Researcher: The target is the flagellar protein FliS: MSFAHNQAMSAYRTAAAQVPPNVAVVKLYDLAIRSIRLAIVSLGEGKVEDTYIAVNKACQVLRGLTSNLRFSPDNDMADTLKSTYVANMIALHTAFGKPDAARRYAQIAEGLLELRNAWADIAGMPRAKSLLQRSTSNAVRTPL

The starting nanobody, numbered sequentially along its chain, is: EVQLVESGGGLVQAGGSLRLSCVASGIGYNFDFAAWYRQPPGNERDWVATIVLDDKRYADSVKGRFTVSRDNAKNTLYLQMNSLEPEDTATYYCWDILKDIWGQGTLVTVSS

The two are predicted to dock like this:
């Protein structure tokens, strides 16, 4: 009776926590990538304020990804990911207003997309298509 | 180095149609991040249309009359212009947003 009740509560807690962390990570990557795409669209329209808003949104999402990292003394995956997210936030901010901003935004989004697809494989979610069709894949050089 | 060349401009009567083309030199070019701008006589360059991947956007003044498209197999960006008005008279430019490359322009004149 008491043992069966404890098994039922454990099953309930497992079911209630069924939003897998990997699915949530993929969705946050998708939001960041969509925000960077909007920055490129806004730049193509000559809308400087909308470009800045979209860049800031992408940075906010990357801060959210950073805040959800779980650090472990047994491996440095979270430290590597944090460094990557911080580097991407700096790259987005630095590119704003530069002559090659759209190219830099597209490259940042492509790098995030490669990471997104690695998480999607783990989560059993479909891969998203490359933004740069002919981009030189940096998968070997991309920190995963 | 890649060059963009617009064509298909000319004189057309109001209510008419034109199709502009922007052809990129070189093999394997794509227009996944591209725009059309126009410069009316004596005025600054104005945004007309943008195509970013599957997302197409239009200036309010051309929405419903103009359509942007591309054929990457032909390294070509298109602007289909229907129901042309004298206010559409301008030099039209294609722009590769990522590479920051502009074409030389093609003149469209819409007569009353």
């Amino acid at each position: 009776m008491s043992f069966a009740h404890n098994q039922a509560m454990s099953a309930y807690r497992t079911a209630a926590a069924q939003v897998p962390p990997n699915v949530a990570v993929v969705k946050l990557y998708d939001l960041a990538i969509r925000s960077i795409r909007l920055a490129i669209v806004s730049l193509g329209e000559g809308k400087v304020e909308d470009t800045y808003i979209a860049v800031n949104k992408a940075c906010q999402v990357l801060r959210g990804l950073t805040s959800n990292l779980r650090f472990s003394p047994d491996n440095d995956m979270a430290d590597t990911l944090k460094s990557t997210y911080v580097a991407n936030m700096i790259a987005l901010h630095t590119a704003f207003g530069k002559p090659d901003a759209a190219r830099r935004y597209a490259q940042i989004a492509e790098g995030l997309l490669e990471l997104r697809n690695a998480w999607a494989d783990i989560a059993g979610m479909p891969r998203a298509k490359s933004l740069l069709q002919r981009s030189t894949s940096n998968a070997v050089r991309t920190p995963l | 180095e890649v060059q963009l060349v617009e064509s298909g401009g000319g004189l057309v009567q109001a209510g008419g149609s034109l199709r502009l083309s922007c052809v990129a030199s070189g093999i394997g070019y794509n227009f996944d991040f591209a725009a059309w701008y126009r410069q009316p006589p004596g005025n600054e360059r104005d945004w007309v249309a943008t195509i970013v991947l599957d997302d197409k956007r239009y200036a309010d003044s051309v929405k419903g009359r103009f359509t942007v498209s591309r054929d990457n197999a032909k390294n070509t960006l298109y602007l289909q212009m229907n129901s042309l008005e004298p206010e559409d008279t301008a030099t039209y430019y294609c722009w590769d947003i990522l590479k920051d490359i502009w074409g030389q322009g093609t003149l469209v004149t819409v007569s009353s």

Modeller: Every structure and outcome here is a computed view of the interface, not a laboratory measurement.

Researcher: In the first step, does the binder mutation Tyr29→Glu compromise predicted recognition of FliS?

Modeller: Yes, predicted recognition suffers. Tyr29, in CDR1, has no lasting contact with the target, yet with glutamate the binder finds no reliable placement. The contacts don't explain why. The starting design remains the reference, our best so far.

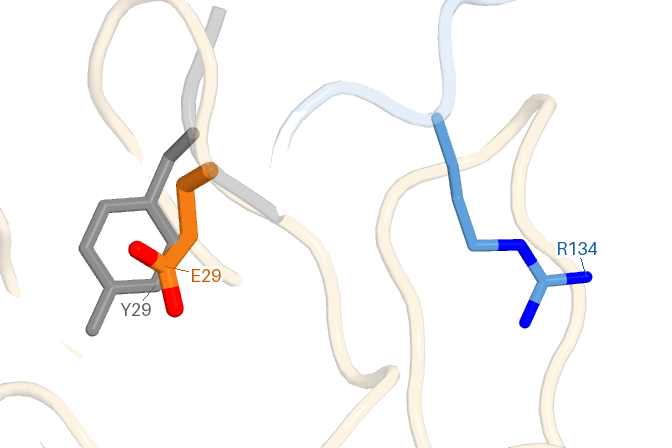
Tyr29→Glu with FliS Arg134, showing the old side chain in gray, the new in orange and the target in blue. Each close-up shows one of several predicted models, with close polar atoms joined by dashes; the text follows the consensus of the predictions, so the two can differ.

Researcher: True or false: Phe33→Tyr with Val52→Phe would cost some predicted binding.

Modeller: True, predicted binding falls. Phe33 in CDR1 rests against the target's Ile40 and Leu131, and Val52 in CDR2 against its Val41. The variant has no dependable pose. An added hydroxyl or a bulkier side chain may fit this nonpolar patch badly, but either could be responsible. Both are dropped.

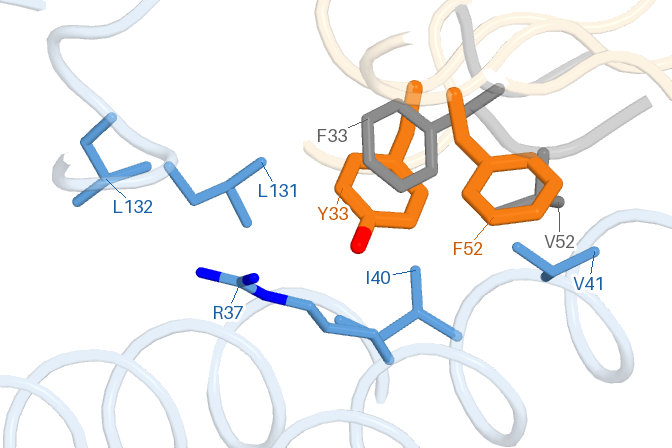
Phe33→Tyr and Val52→Phe with FliS Arg37, Ile40, Val41, Leu131 and Leu132.

Researcher: Is Ala35→Gly tolerated without loss of predicted affinity?

Modeller: No, predicted affinity drops sharply, so alanine stays. This CDR1 residue only grazes the target's Gly44, but with glycine the docking becomes uncertain. Losing the methyl group may loosen the binder's own structure.

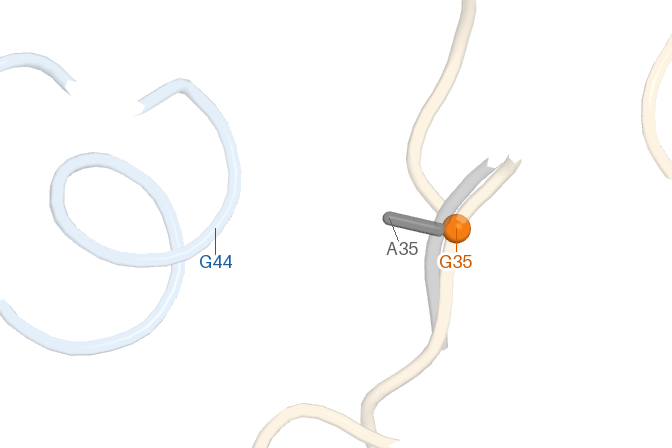
Ala35→Gly, laid onto the earlier pose, with FliS Gly44.

Researcher: My colleague thinks Thr50→Ser is predicted to bind more poorly than the reference. Is that so?

Modeller: No, it is predicted to bind much more strongly and becomes the reference. In CDR2, threonine brushes the target's Gly44 and Glu45, while serine brushes only Glu45. So small a contact change hardly explains the gain, though a smaller side chain may let that helix settle more comfortably.

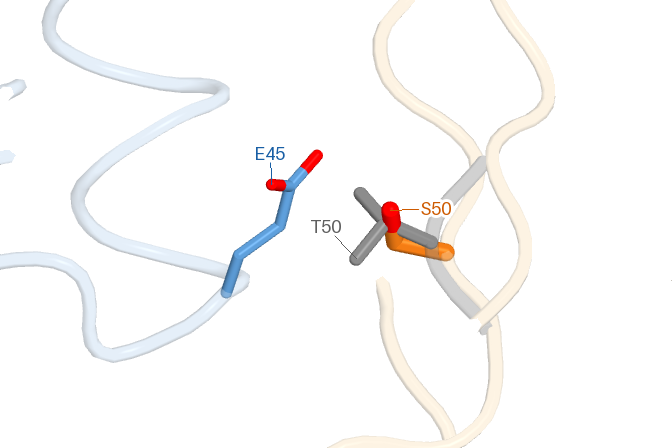
Thr50→Ser with FliS Glu45, the old binder laid onto the new pose.

Researcher: Sort Lys99→Asp by its prediction: stronger binder, weaker binder or no change.

Modeller: Stronger in the prediction, and it is carried forward. Lysine in CDR3 has no regular partner, whereas aspartate forms a salt bridge with the target's Arg103. Reversing the charge plausibly suits that basic neighbour. The binder's Leu98 also moves from FliS Ala106 to Arg103, and its Val52 picks up FliS Ile40.

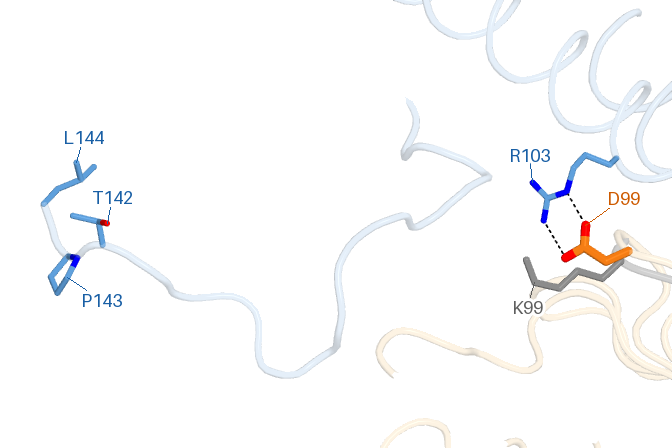
Lys99→Asp with FliS Arg103, Thr142, Pro143 and Leu144.

Researcher: Is Ile27→Asn expected to increase affinity?

Modeller: No, essentially no change is expected. This CDR1 position trades a glancing contact with the target's Thr136 for one with Ser135, and the binder's Asn30 meets FliS Arg134. Such peripheral contacts seem to matter little, and isoleucine stays.

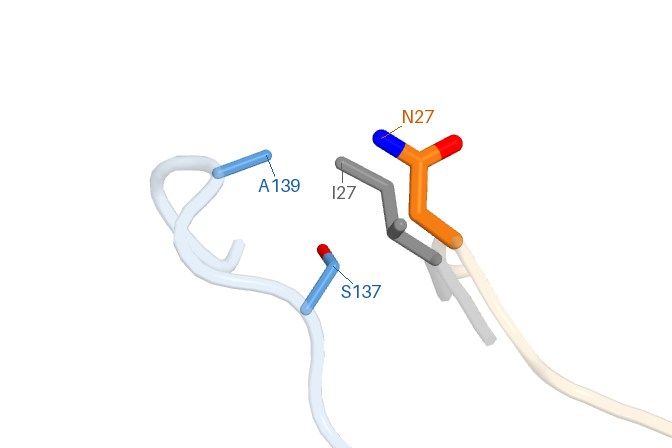
Ile27→Asn with FliS Ser137 and Ala139, the old binder laid onto the new pose.

Researcher: Does Ile27→Val compromise predicted recognition?

Modeller: No, predicted recognition is about the same. The light touch on the target's Thr136 gives way to a backbone hydrogen bond with its Asn138, and the binder's Asp99 gains a salt bridge to FliS Arg134. New bonds to this end of the target apparently add little, so the reference stands.

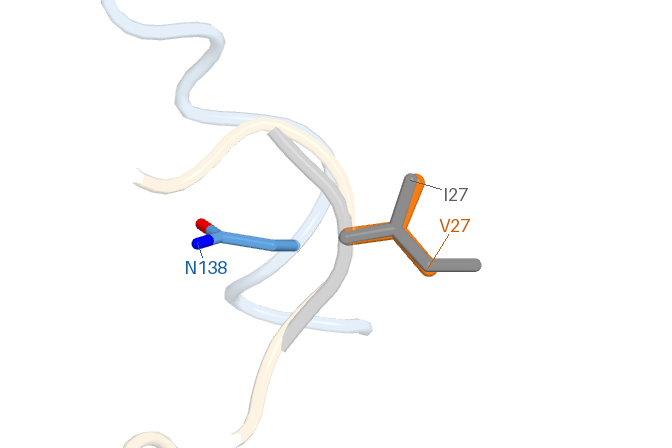
Ile27→Val with FliS Asn138, the old binder laid onto the new pose.

Researcher: True or false: Arg57→Tyr would cost some predicted binding.

Modeller: True, the predicted loss is large, and arginine stays. In CDR2 it lies against the target's Val41 and forms a salt bridge with Glu45, despite the like charge of FliS Lys47 nearby. Tyrosine keeps the Val41 contact but cannot supply the charge, the likely cause. The binder's Val52 also leaves FliS Ile40, and a new bridge from its Asp55 to FliS Arg37 does not compensate.

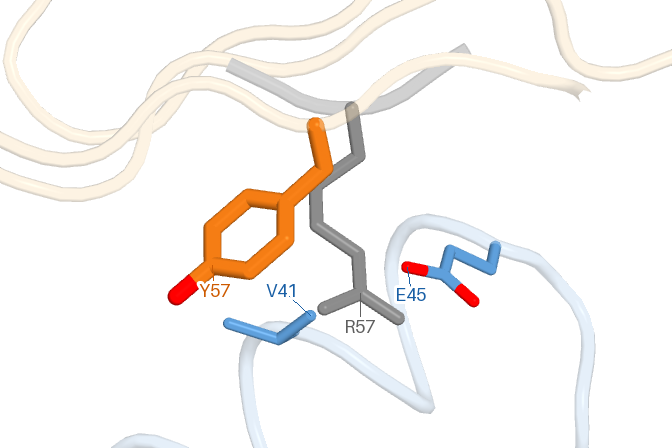
Arg57→Tyr with FliS Val41 and Glu45.

Researcher: Is Tyr29→Glu with Asp100→Asn tolerated without loss of predicted affinity?

Modeller: Yes, predicted affinity even improves, and both enter the reference. Position 29 still has no stable partner. In CDR3, Asp100 merely skims the target's Pro99, while asparagine, whose amide can donate a hydrogen bond, bonds to that residue's backbone.

The binder's Trp95 gains FliS Leu43, and its Leu98 makes a backbone hydrogen bond with FliS Arg103, though contacts with the target's Ile40 and Ala102 thin out. Asn100 is the likelier contributor, since Glu29 alone hurt the starting design, but this step cannot separate them.

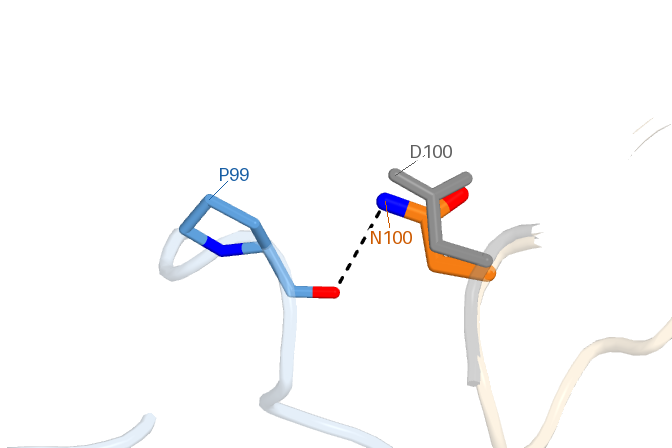
Asp100→Asn with FliS Pro99.

Researcher: My colleague suspects Ser50→Arg with Asp99→Asn lowers predicted binding. Do you agree?

Modeller: Yes, predicted binding is far poorer, and neither is kept. Arg50 reaches the target's Val41 and forms a salt bridge with Glu45, but the binder's Arg57 loses Val41 and its Leu53 loses FliS Arg37, which suggests crowding. Asn99 reduces the salt bridge with FliS Arg103 to a hydrogen bond. Either mutation could drive the loss.

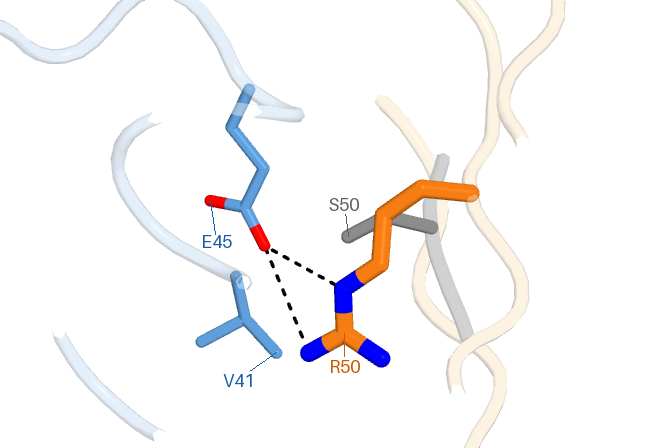
Ser50→Arg with FliS Val41 and Glu45.

Researcher: Where does the prediction put Leu98→Trp: stronger, weaker or unchanged?

Modeller: Much weaker in the prediction, so leucine stays. In CDR3 it nestles against the target's Arg103 and Leu132, with a backbone hydrogen bond to Arg103. Tryptophan touches Arg103 and Ala106 but loses that bond, and the whole binder shifts. Its Phe33 gains contacts, while Leu53 leaves FliS Arg37 and Ile97 leaves FliS Gly44. The large ring probably cannot fit without displacing the rest.

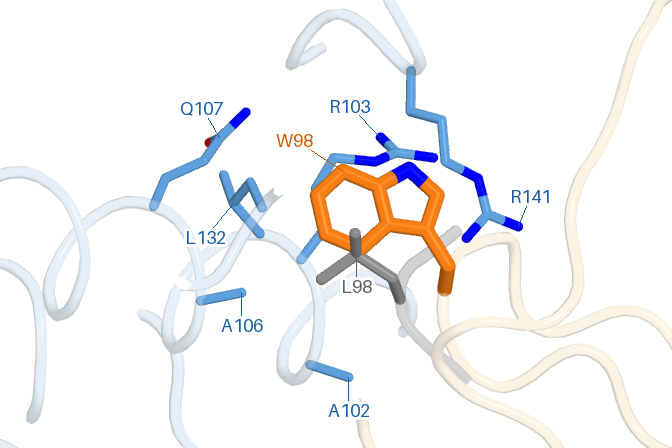
Leu98→Trp with FliS Ala102, Arg103, Ala106, Gln107, Leu132 and Arg141.

Researcher: Is Phe33→Leu with Asp99→Ser expected to increase affinity?

Modeller: No, a large decrease is expected, and both are dropped. Leu33 keeps the target's Ile40 and adds Leu132, but Ser99 gives up the salt bridge to its Arg103. The binder's Leu98 loses its backbone bond there too, and Leu53 swaps FliS Arg37 for Leu132. The missing charge may matter, but so may the missing aromatic ring.

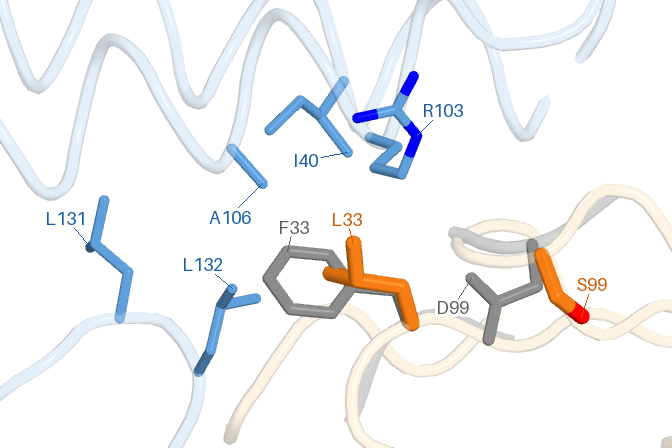
Phe33→Leu and Asp99→Ser with FliS Ile40, Arg103, Ala106, Leu131 and Leu132.

Researcher: Does Ser50→His with Asp55→Glu compromise predicted recognition?

Modeller: Yes, predicted recognition is badly compromised, so the reference holds. Histidine presses on the target's Val41 and Glu45, where serine only grazed Glu45. Position 55, also in CDR2, moves its faint contact from FliS Val41 to Arg37, and the binder's Glu29 pairs with FliS Arg103. Bulk at 50 is again suspect, though neither large residue appears there without a second mutation.

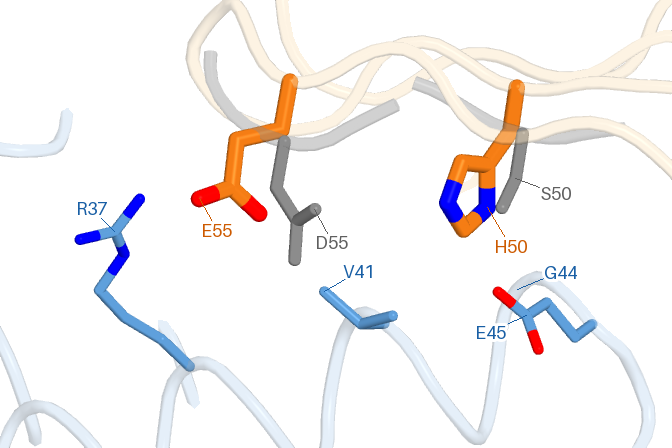
Ser50→His and Asp55→Glu with FliS Arg37, Val41, Gly44 and Glu45.

Researcher: True or false: Asp99→Glu would cost some predicted binding.

Modeller: False, predicted binding is retained, though without a gain, so aspartate stays. Glutamate preserves the salt bridge with the target's Arg103, while the binder's Leu98 loses its backbone bond. This suggests that the charge matters more than side-chain length or that bond.

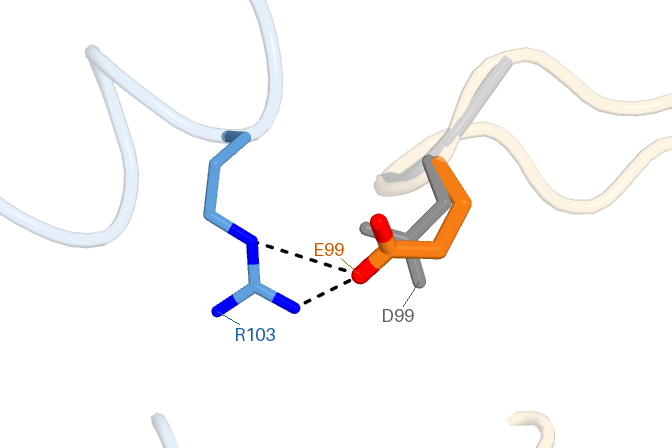
Asp99→Glu with FliS Arg103.

Researcher: Is Asp32→Phe with Asn100→Asp tolerated without loss of predicted affinity?

Modeller: No, much predicted affinity is lost, and neither is kept. Position 32 in CDR1 has no persistent target contact either way. Asp100 cannot donate the hydrogen bond to the backbone of FliS Pro99. That may account for some of the loss, but an indirect effect of Phe32 remains possible.

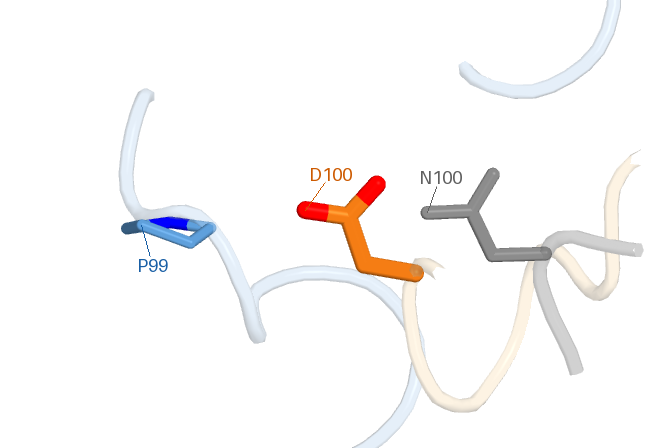
Asn100→Asp with FliS Pro99.

Researcher: My colleague thinks Asp99→Ala with Asn100→Asp is predicted to bind more poorly. What is your view?

Modeller: Your colleague is right, predicted binding is weaker, and the reference is unchanged. The salt bridge to the target's Arg103 and the hydrogen bond to its Pro99 both disappear. The binder's Leu98 gains FliS Ala102 and Ala106 but loses its backbone bond. Extra nonpolar contact apparently cannot replace these polar links.

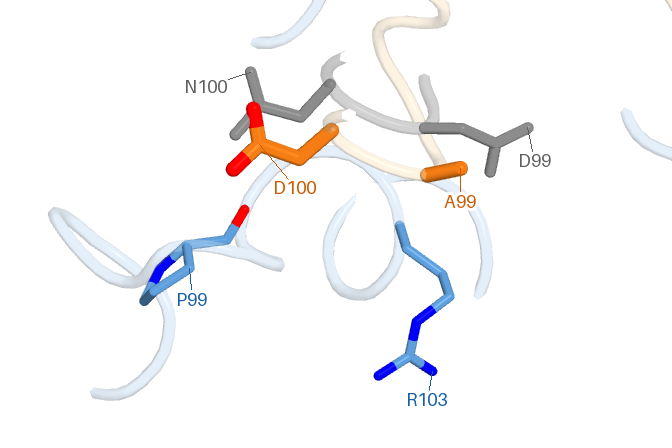
Asp99→Ala and Asn100→Asp with FliS Pro99 and Arg103.

Researcher: Which design is best overall?

Modeller: The one carrying Tyr29→Glu, Thr50→Ser, Lys99→Asp and Asp100→Asn. It is predicted to bind far better than the start, with a confidently modelled interface: EVQLVESGGGLVQAGGSLRLSCVASGIGENFDFAAWYRQPPGNERDWVASIVLDDKRYADSVKGRFTVSRDNAKNTLYLQMNSLEPEDTATYYCWDILDNIWGQGTLVTVSS

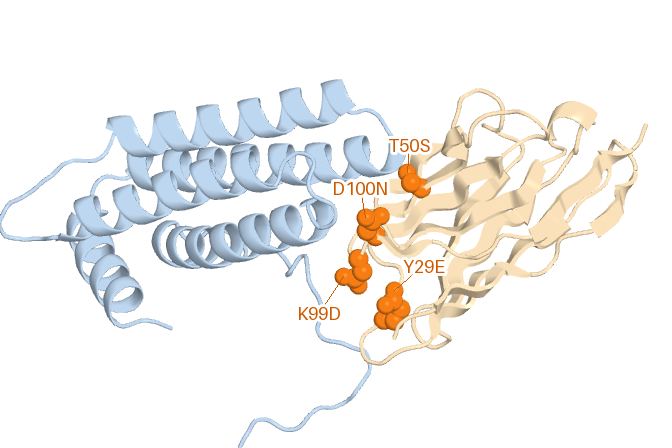
The final complex, with FliS in pale blue, the binder in pale orange and the changed side chains as orange spheres.

Researcher: What does FliS want from a binder?

Modeller: The predictions favor complementary charges in two places: binder Arg57 against the target's Glu45, and aspartate or glutamate at binder position 99 against its Arg103. They also favor a small serine at 50, alanine over glycine at 35, leucine over tryptophan at 98, and probably asparagine at 100 to bond with the backbone of FliS Pro99.

Around these, the binder's Phe33, Val52, Leu53, Trp95 and Ile97 cover the target's helix from Arg37 to Gly44 and its Leu131. From the framework, Trp47 rests on FliS Glu45, and Tyr37 hydrogen-bonds to the backbone of FliS Gly44 and Gly46.

The predictions argue against giving up either charge pair and against extra bulk at binder position 98. Larger residues at 50 or 52 and replacements for Phe33 also look unpromising, though that evidence comes only from paired mutations. Added contacts with the target's tail bring no predicted benefit by themselves.